A phenylalanine on one of the target's helices, with a leucine and an arginine about a turn further along, marked the site where a 113-residue nanobody sat on a GCAxxG_C_C family protein from Eubacteriales. All structures and binding effects described here were computed predictions, not measurements. Numbering runs sequentially along each chain, without an antibody scheme.

Target: MDKHIEKAMQLRSNAMCPNCAETIMMTYAEELGLSESQMKALGTNFGGGMKSGSTCGAVTGALMVLGALGISDPHIVGEFQRKMKENHNGMINCFDLLRANAQAGGQKKPHCDGMIKEAIELIEEYR

Starting nanobody: QVQLQESGGGLVQAGGSLRLSCAASGNISSLYEMGWYRQAPGKEREFVAAIFWLGLAYYADSVKGRFTISRDNAKNTVYLQMNSLKPEDTAVYYCASGGEDYWGQGTQVTVSS

Predicted starting complex, target first:
């Protein structure tokens, strides 16, 4: 099991769990030399699809981590987004993903945890 | 910290209507998505409807077409208009933040035949 996924799921198991973007940011705080509270703050407005149902917070949080790791190649950034969409019928917006999940009878938290895991797997693939 | 308070529950005959309210107070930065859930006796809590800050809303299939979620951001209040009520809608209805980290105490809805 990837240690980053273990950390992220541990964060998500807390009663007052961080949002998707916060979780991914906090997962990489130590190795980036930043505090968890600073990384949480940087991610906070990207949860809930930037609080508006737009781009999924797992995607935006992961792109911020890639940038902090020194990865800014547009090909990699584009491939990250394309691969995230492949498993979700081409959707990337929080509203579309959550609506589809609800229509399929799924629960929100397992869905969001899955998006976090997928995003971390891709970070580790491209770093 | 956020507090959520539901109201508007009660007893209604099948085919009737109720309107639930959820008043939010405290630090509202986490209220960009709000939702309604319900739990019937002996069953797991289930999703009913959710709404984002700007009004995008989505529903469980079991209530689509009958229930409408709305919000008044000036009052920090979310509503659930429940029409064409059925006995199977009988449950405790909970208001929750989108992160599912803040929950109200619940309001009972009982639909009699």
């Amino acid at each position: 099991m990837d240690k980053h996924i273990e950390k992220a799921m541990q964060l998500r198991s807390n009663a007052m769990c961080p949002n998707c973007a916060e979780t991914i940011m906090m997962t990489y705080a130590e190795e980036l030399g930043l505090s968890e509270s600073q990384m949480k703050a940087l991610g906070t407005n990207f949860g809930g699809g930037m609080k508006s149902g737009s781009t999924c917070g797992a995607v935006t949080g992961a792109l911020m981590v890639l940038g902090a790791l020194g990865i800014s190649d547009p090909h990699i950034v584009g491939e990250f987004q394309r691969k995230m969409k492949e498993n979700h019928n081409g959707m990337i917006n929080c509203f579309d993903l959550l609506r589809a999940n609800a229509q399929a009878g799924g629960q929100k938290k397992p869905h969001c945890d899955g998006m976090i895991k997928e995003a971390i797997e891709l970070i580790e693939e491209y770093r | 910290q956020v507090q959520l308070q539901e109201s508007g529950g009660g007893l209604v005959q099948a085919g009737g209507s109720l309107r639930l309210s959820c008043a939010a107070s405290g630090n509202i930065s986490s209220l960009y998505e709000m939702g309604w859930y319900r739990q019937a006796p002996g069953k797991e809590r289930e999703f009913v409807a959710a709404i984002f800050w700007l009004g995008l809303a989505y529903y469980a299939d079991s209530v689509k077409g009958r229930f409408t979620i709305s919000r008044d951001n000036a009052k920090n209040t979310v509503y659930l208009q429940m029409n064409s009520l059925k006995p199977e809608d009988t449950a405790v209805y909970y208001c929750a933040s989108g992160g599912e980290d803040y929950w109200g105490q619940g309001t009972q809805v009982t639909v009699s035949s």

That phenylalanine was the target's Phe95, and the nanobody's CDR2 met it with Phe52, Leu56 and Tyr58. In CDR1, Tyr32 lay against a target loop bearing Gly47, Gly48 and Lys51, while Glu33 formed a salt bridge to the target's Lys108. CDR3 reached the target's Met16. This nanobody served as the initial working design.

Replacing phenylalanine 52 with aspartate made predicted affinity fall sharply. The ring had covered the target's Gly48, Ser52, Gly53, Cys94 and Phe95, and the variant could not be placed reliably. A small, charged carboxylate probably suited this uncharged patch poorly.

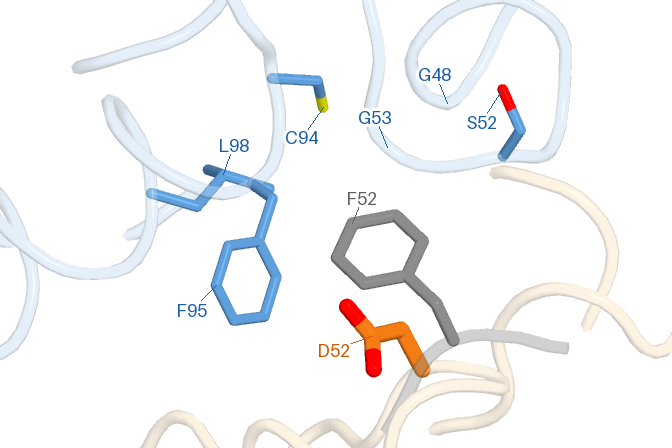
Phenylalanine 52 to aspartate near the target's Gly48, Cys94 and Phe95, with the old side chain gray, the new one orange and target residues blue. The close-ups each come from a single predicted structure, whose polar contacts are dashed; some don't hold up in repeat predictions, and the text doesn't count them.

Tyrosine 32 to tryptophan, together with aspartate 101 to valine in CDR3, was predicted to be tolerated, with little change. Tryptophan kept the target's Gly48 and Lys51 but lost Gly47, and valine touched Met16 as aspartate had. The nanobody's Ser29 and Gly98 lost their backbone hydrogen bonds to the target's Lys51 and Lys108. The pair was not kept.

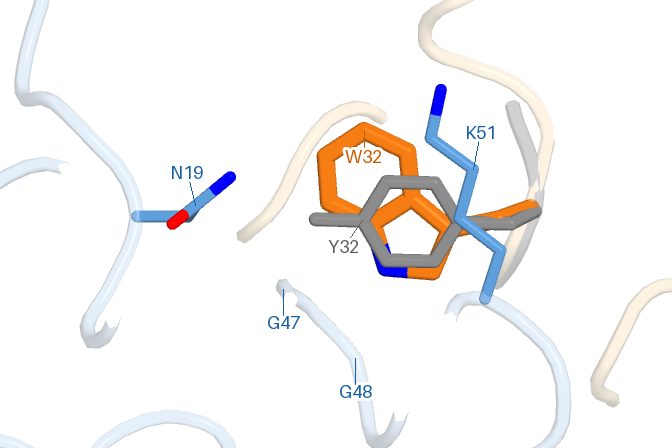
Tyrosine 32 to tryptophan near the target's Gly47, Gly48 and Lys51.

With tyrosine 32 to methionine and the same aspartate 101 to valine, computed binding went far down. No dependable binding mode emerged. Only position 32 differed from the previous variant, suggesting that a flat ring served better than a flexible chain against the target's glycines, whose backbone is unshielded by side chains.

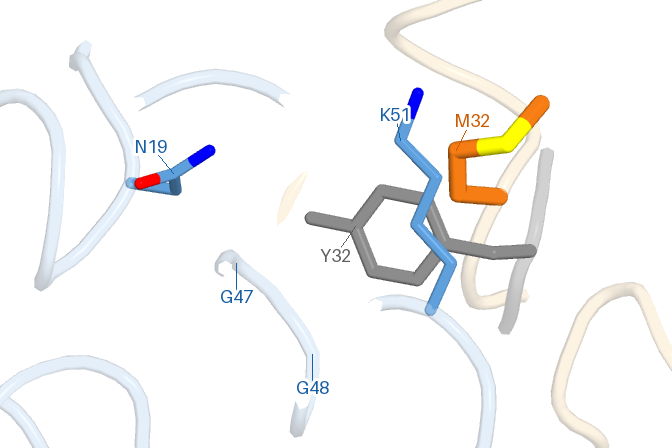
Tyrosine 32 to methionine beside the target's Gly47, Gly48 and Lys51.

The variant combining tyrosine 32 to glycine with tyrosine 58 to valine was far inferior by the score. Its position on the target was uncertain. Two rings had gone, one from the glycine loop and one from the target's Phe95, Leu98, Arg99 and Ala102, and either loss could have been responsible.

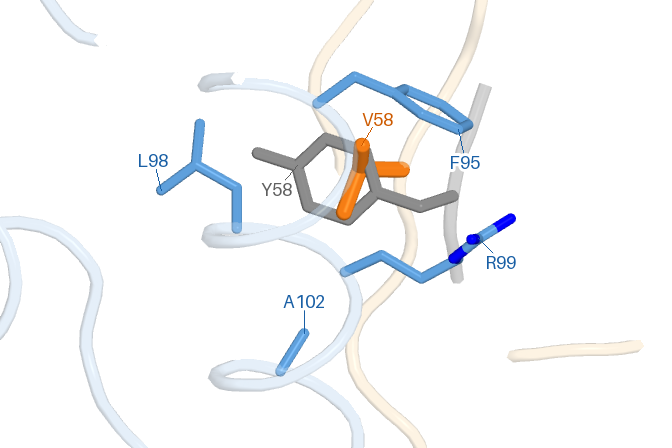
Tyrosine 58 to valine near the target's Phe95, Leu98, Arg99 and Ala102.

Changing both phenylalanine 52 and tryptophan 53 to valine was predicted to be severely damaging. The complex was too uncertain to read. Trp53 had only grazed the target's Lys51, so shrinking the well-engaged Phe52 seemed the likelier cause, though the two were not separated.

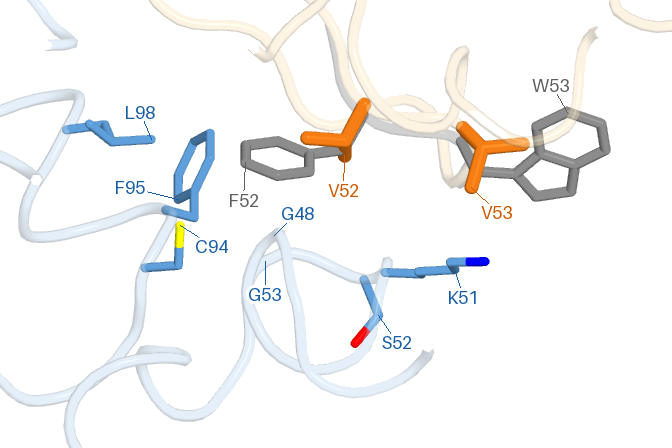
Phenylalanine 52 and tryptophan 53 to valine near the target's Lys51, Ser52 and Phe95.

For tyrosine 32 to asparagine with tyrosine 59 to valine, predicted affinity fell steeply. Asparagine still touched the target's Lys51 but neither glycine, and the nanobody's Ser29 lost its hydrogen bond. Position 59, in CDR2, merely brushed the target before and after, so the missing ring at 32 was the more plausible culprit.

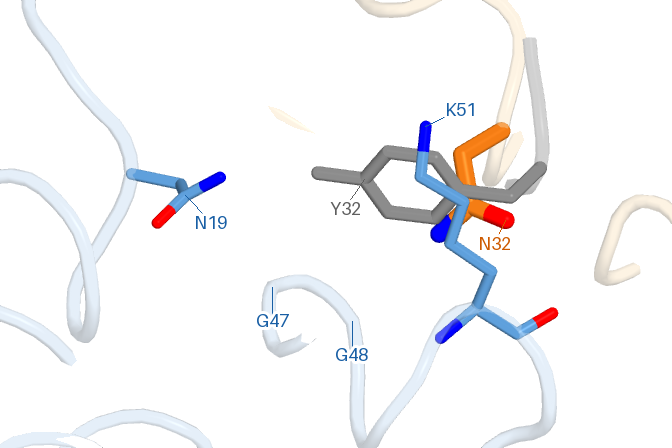
Tyrosine 32 to asparagine near the target's Gly47, Gly48 and Lys51.

Tyrosine 32 to lysine, paired with glycine 98 to aspartate in CDR3, sent computed binding far down. The variant found no trustworthy placement. Lysine may have been repelled by the target's Lys51, and a side chain at 98 may have disturbed the backbone that bonded to the target's Lys108.

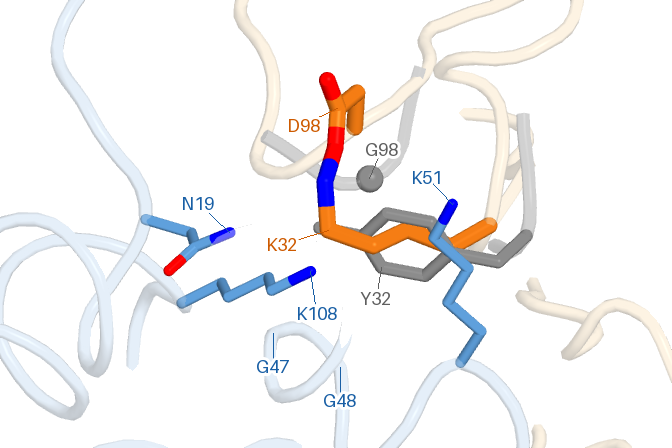
Tyrosine 32 to lysine and glycine 98 to aspartate near the target's Lys51 and Lys108.

Glutamate 33 to tyrosine with leucine 54 to valine was predicted to be advantageous, and became the working design. Tyrosine traded the salt bridge for contact with the target's Leu98 and Lys108. In CDR2, valine settled against the target's Ser52, where leucine had made no lasting contact. The added packing apparently outweighed the losses, which included the hydrogen bonds from the nanobody's Ser29 and Gly98 and its Tyr32 contact with Gly47. Neither replacement could be credited alone.

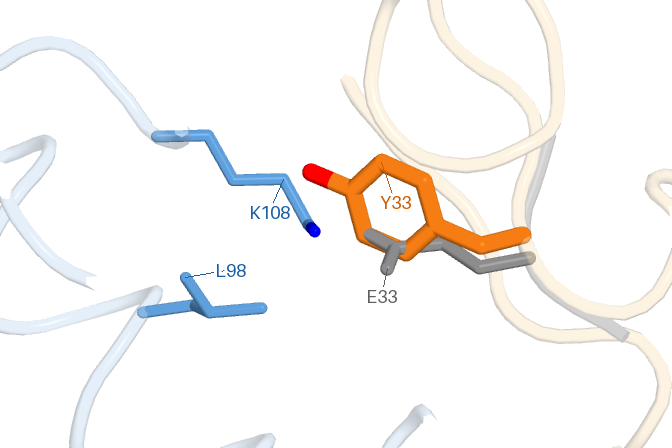
Glutamate 33 to tyrosine beside the target's Leu98 and Lys108.

On this background, glycine 99 to leucine in CDR3 made predicted affinity fall a long way. Glycine had only skimmed the target's Lys108, and the variant had no reliable docking position. The bulkier side chain may have lacked room in this version of the interface.

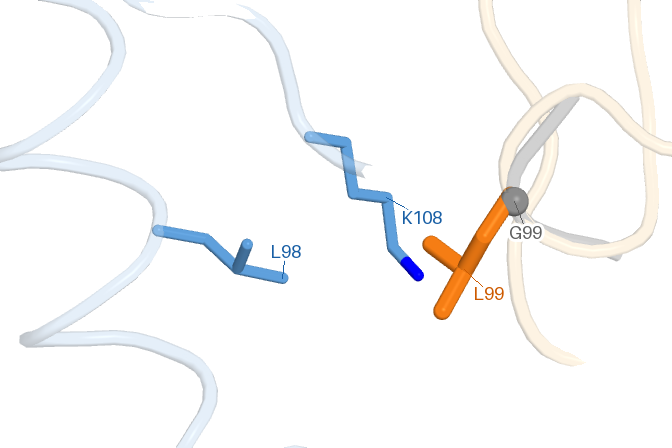
Glycine 99 to leucine, laid onto the earlier design's pose, near the target's Leu98 and Lys108.

Aspartate 101 to serine left computed binding about level. Aspartate had lightly touched the target's Cys17, and serine brushed Ala15 and Cys17, while the nanobody's Phe52 picked up Gly48. Removing the charge without forming a firm contact seemed to achieve little, and the working design stood.

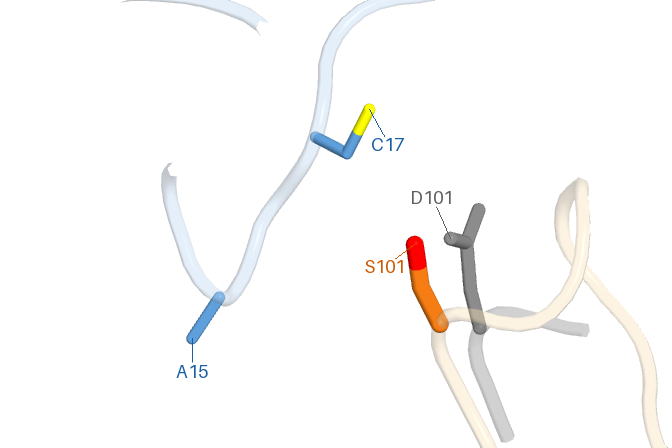
Aspartate 101 to serine near the target's Ala15 and Cys17.

Together, glycine 99 to leucine and aspartate 101 to serine were predicted to be heavily damaging. The binding mode was again unresolved, so serine did nothing evident to accommodate the leucine.

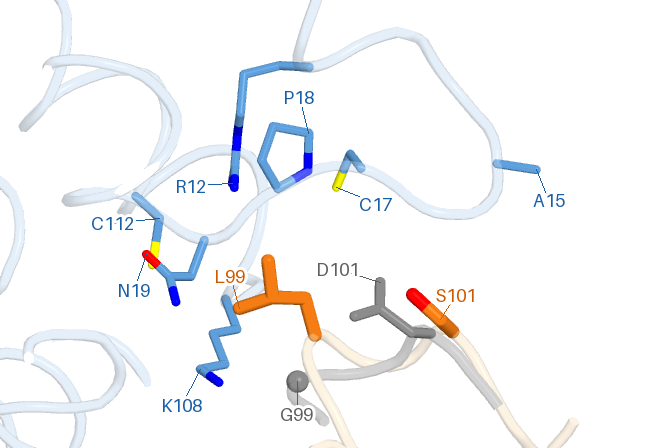
Glycine 99 to leucine and aspartate 101 to serine near the target's Cys17, Pro18, Asn19 and Lys108.

Tyrosine 33 back to glutamate, with aspartate 101 to asparagine, was superior by the score. Glutamate restored the salt bridge to the target's Lys108. Asparagine lay against Met16 and hydrogen-bonded to the backbone of Cys17, plausibly helped by an amide that can donate hydrogen bonds as a carboxylate cannot. The nanobody's Tyr32 regained Gly47, and its Phe52 gained Gly48 but lost Cys94. Both replacements, their shares unknown, joined Val54 in the working design.

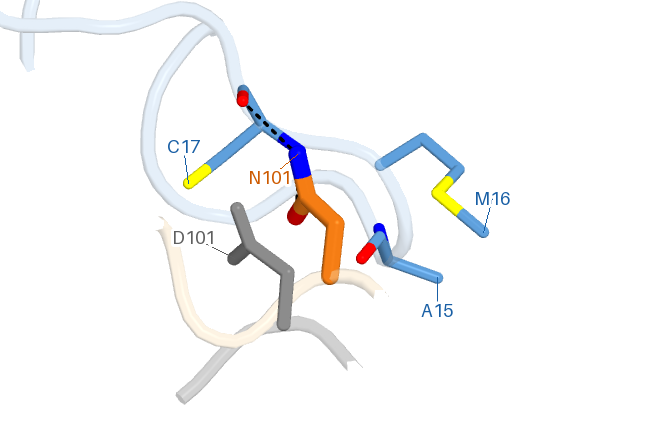
Aspartate 101 to asparagine beside the target's Ala15, Met16 and Cys17.

When tyrosine 58 became methionine, predicted affinity fell markedly. Methionine still reached the target's Phe95, Leu98 and Arg99, but not Ala102. That modest loss hardly explained so large a drop; perhaps the rigid ring fitted the helix more closely.

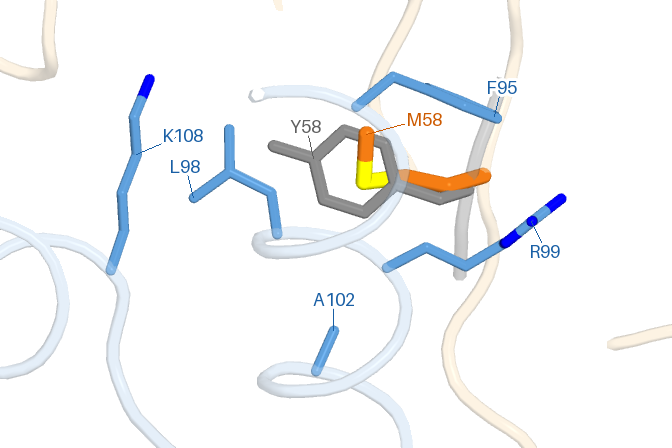
Tyrosine 58 to methionine near the target's Phe95, Leu98, Arg99 and Ala102.

Phenylalanine 52 to leucine plus leucine 56 to glutamate proved far inferior by the score. Both new residues touched the target's Phe95, but position 52 let go of Gly48, Ser52 and Gly53, and the nanobody's Val54 lost Ser52. Reduced coverage of the loop, a charge beside Phe95, or both could have been at fault.

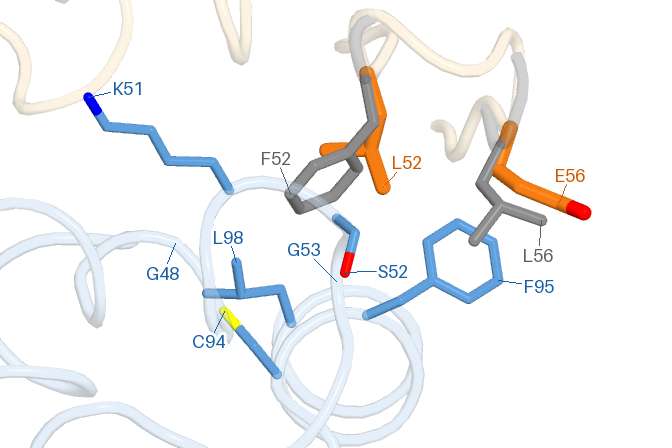
Phenylalanine 52 to leucine and leucine 56 to glutamate near the target's Ser52, Gly53 and Phe95.

Computed binding went down with leucine 56 to tyrosine and asparagine 101 to tyrosine. Position 56 stayed on the target's Phe95. Tyr101 touched Cys17 and hydrogen-bonded to Arg12, but gave up Met16 and the bond to the Cys17 backbone, while the nanobody's Tyr32 lost Gly47. The new contacts apparently did not repay those lost.

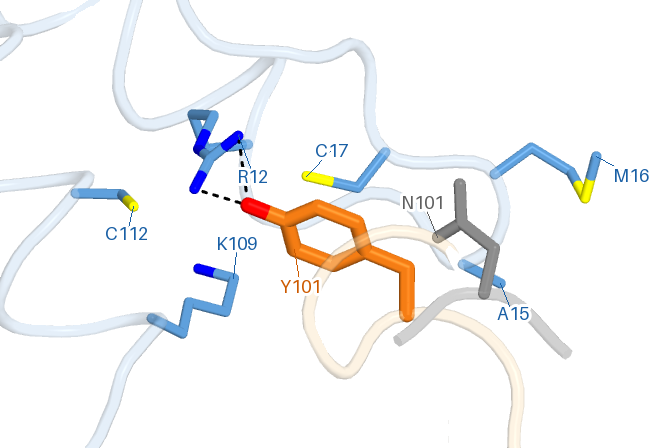
Asparagine 101 to tyrosine near the target's Arg12, Met16 and Cys17.

Glycine 99 to leucine, now alongside Glu33 and Asn101, made predicted affinity rise and was carried forward. Glycine had only grazed the target's Cys17 and Lys108, whereas leucine nestled against Pro18 and Asn19. The nanobody's Ser29 recovered its hydrogen bond, its Phe52 reached Leu98, and its Asn101 added contact with Cys17. The earlier Leu99 variants had carried Tyr33 and lacked Asn101, so one or both of those differences presumably decided whether leucine could fit.

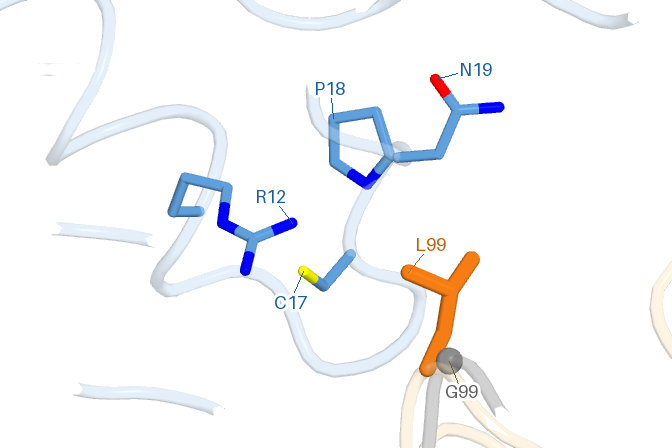
Glycine 99 to leucine near the target's Cys17, Pro18 and Asn19.

This was the best design overall, far superior to the start by the score and with a confidently modelled interface. It retained leucine 54 to valine, glycine 99 to leucine and aspartate 101 to asparagine.

Final nanobody: QVQLQESGGGLVQAGGSLRLSCAASGNISSLYEMGWYRQAPGKEREFVAAIFWVGLAYYADSVKGRFTISRDNAKNTVYLQMNSLKPEDTAVYYCASGLENYWGQGTQVTVSS

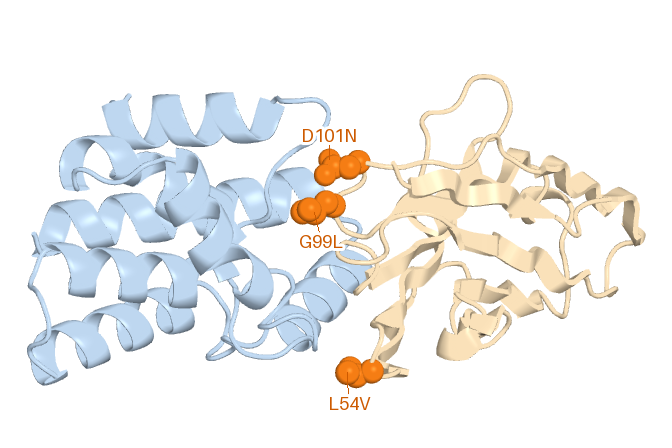
The final complex, with the target pale blue, the nanobody pale orange and side chains differing from the start as orange spheres.

The predictions favored an aromatic core: the nanobody's Phe52 and Tyr58, flanked by Leu56, over the target's Phe95 and Leu98, and a ring at 32 against the glycine loop and Lys51. Variants with smaller, flexible or charged residues in place of these rings all had much weaker predicted binding, making such replacements the main thing to avoid. Around the core, the preferred combination was a compact Val54 at the target's Ser52, an acidic Glu33 for Lys108, and a neutral amide at 101 for the Cys17 backbone. A hydrophobic leucine at 99 against the target's Pro18 was favored only with Glu33 and Asn101 in place, so a replacement rejected on one background was worth retesting on another.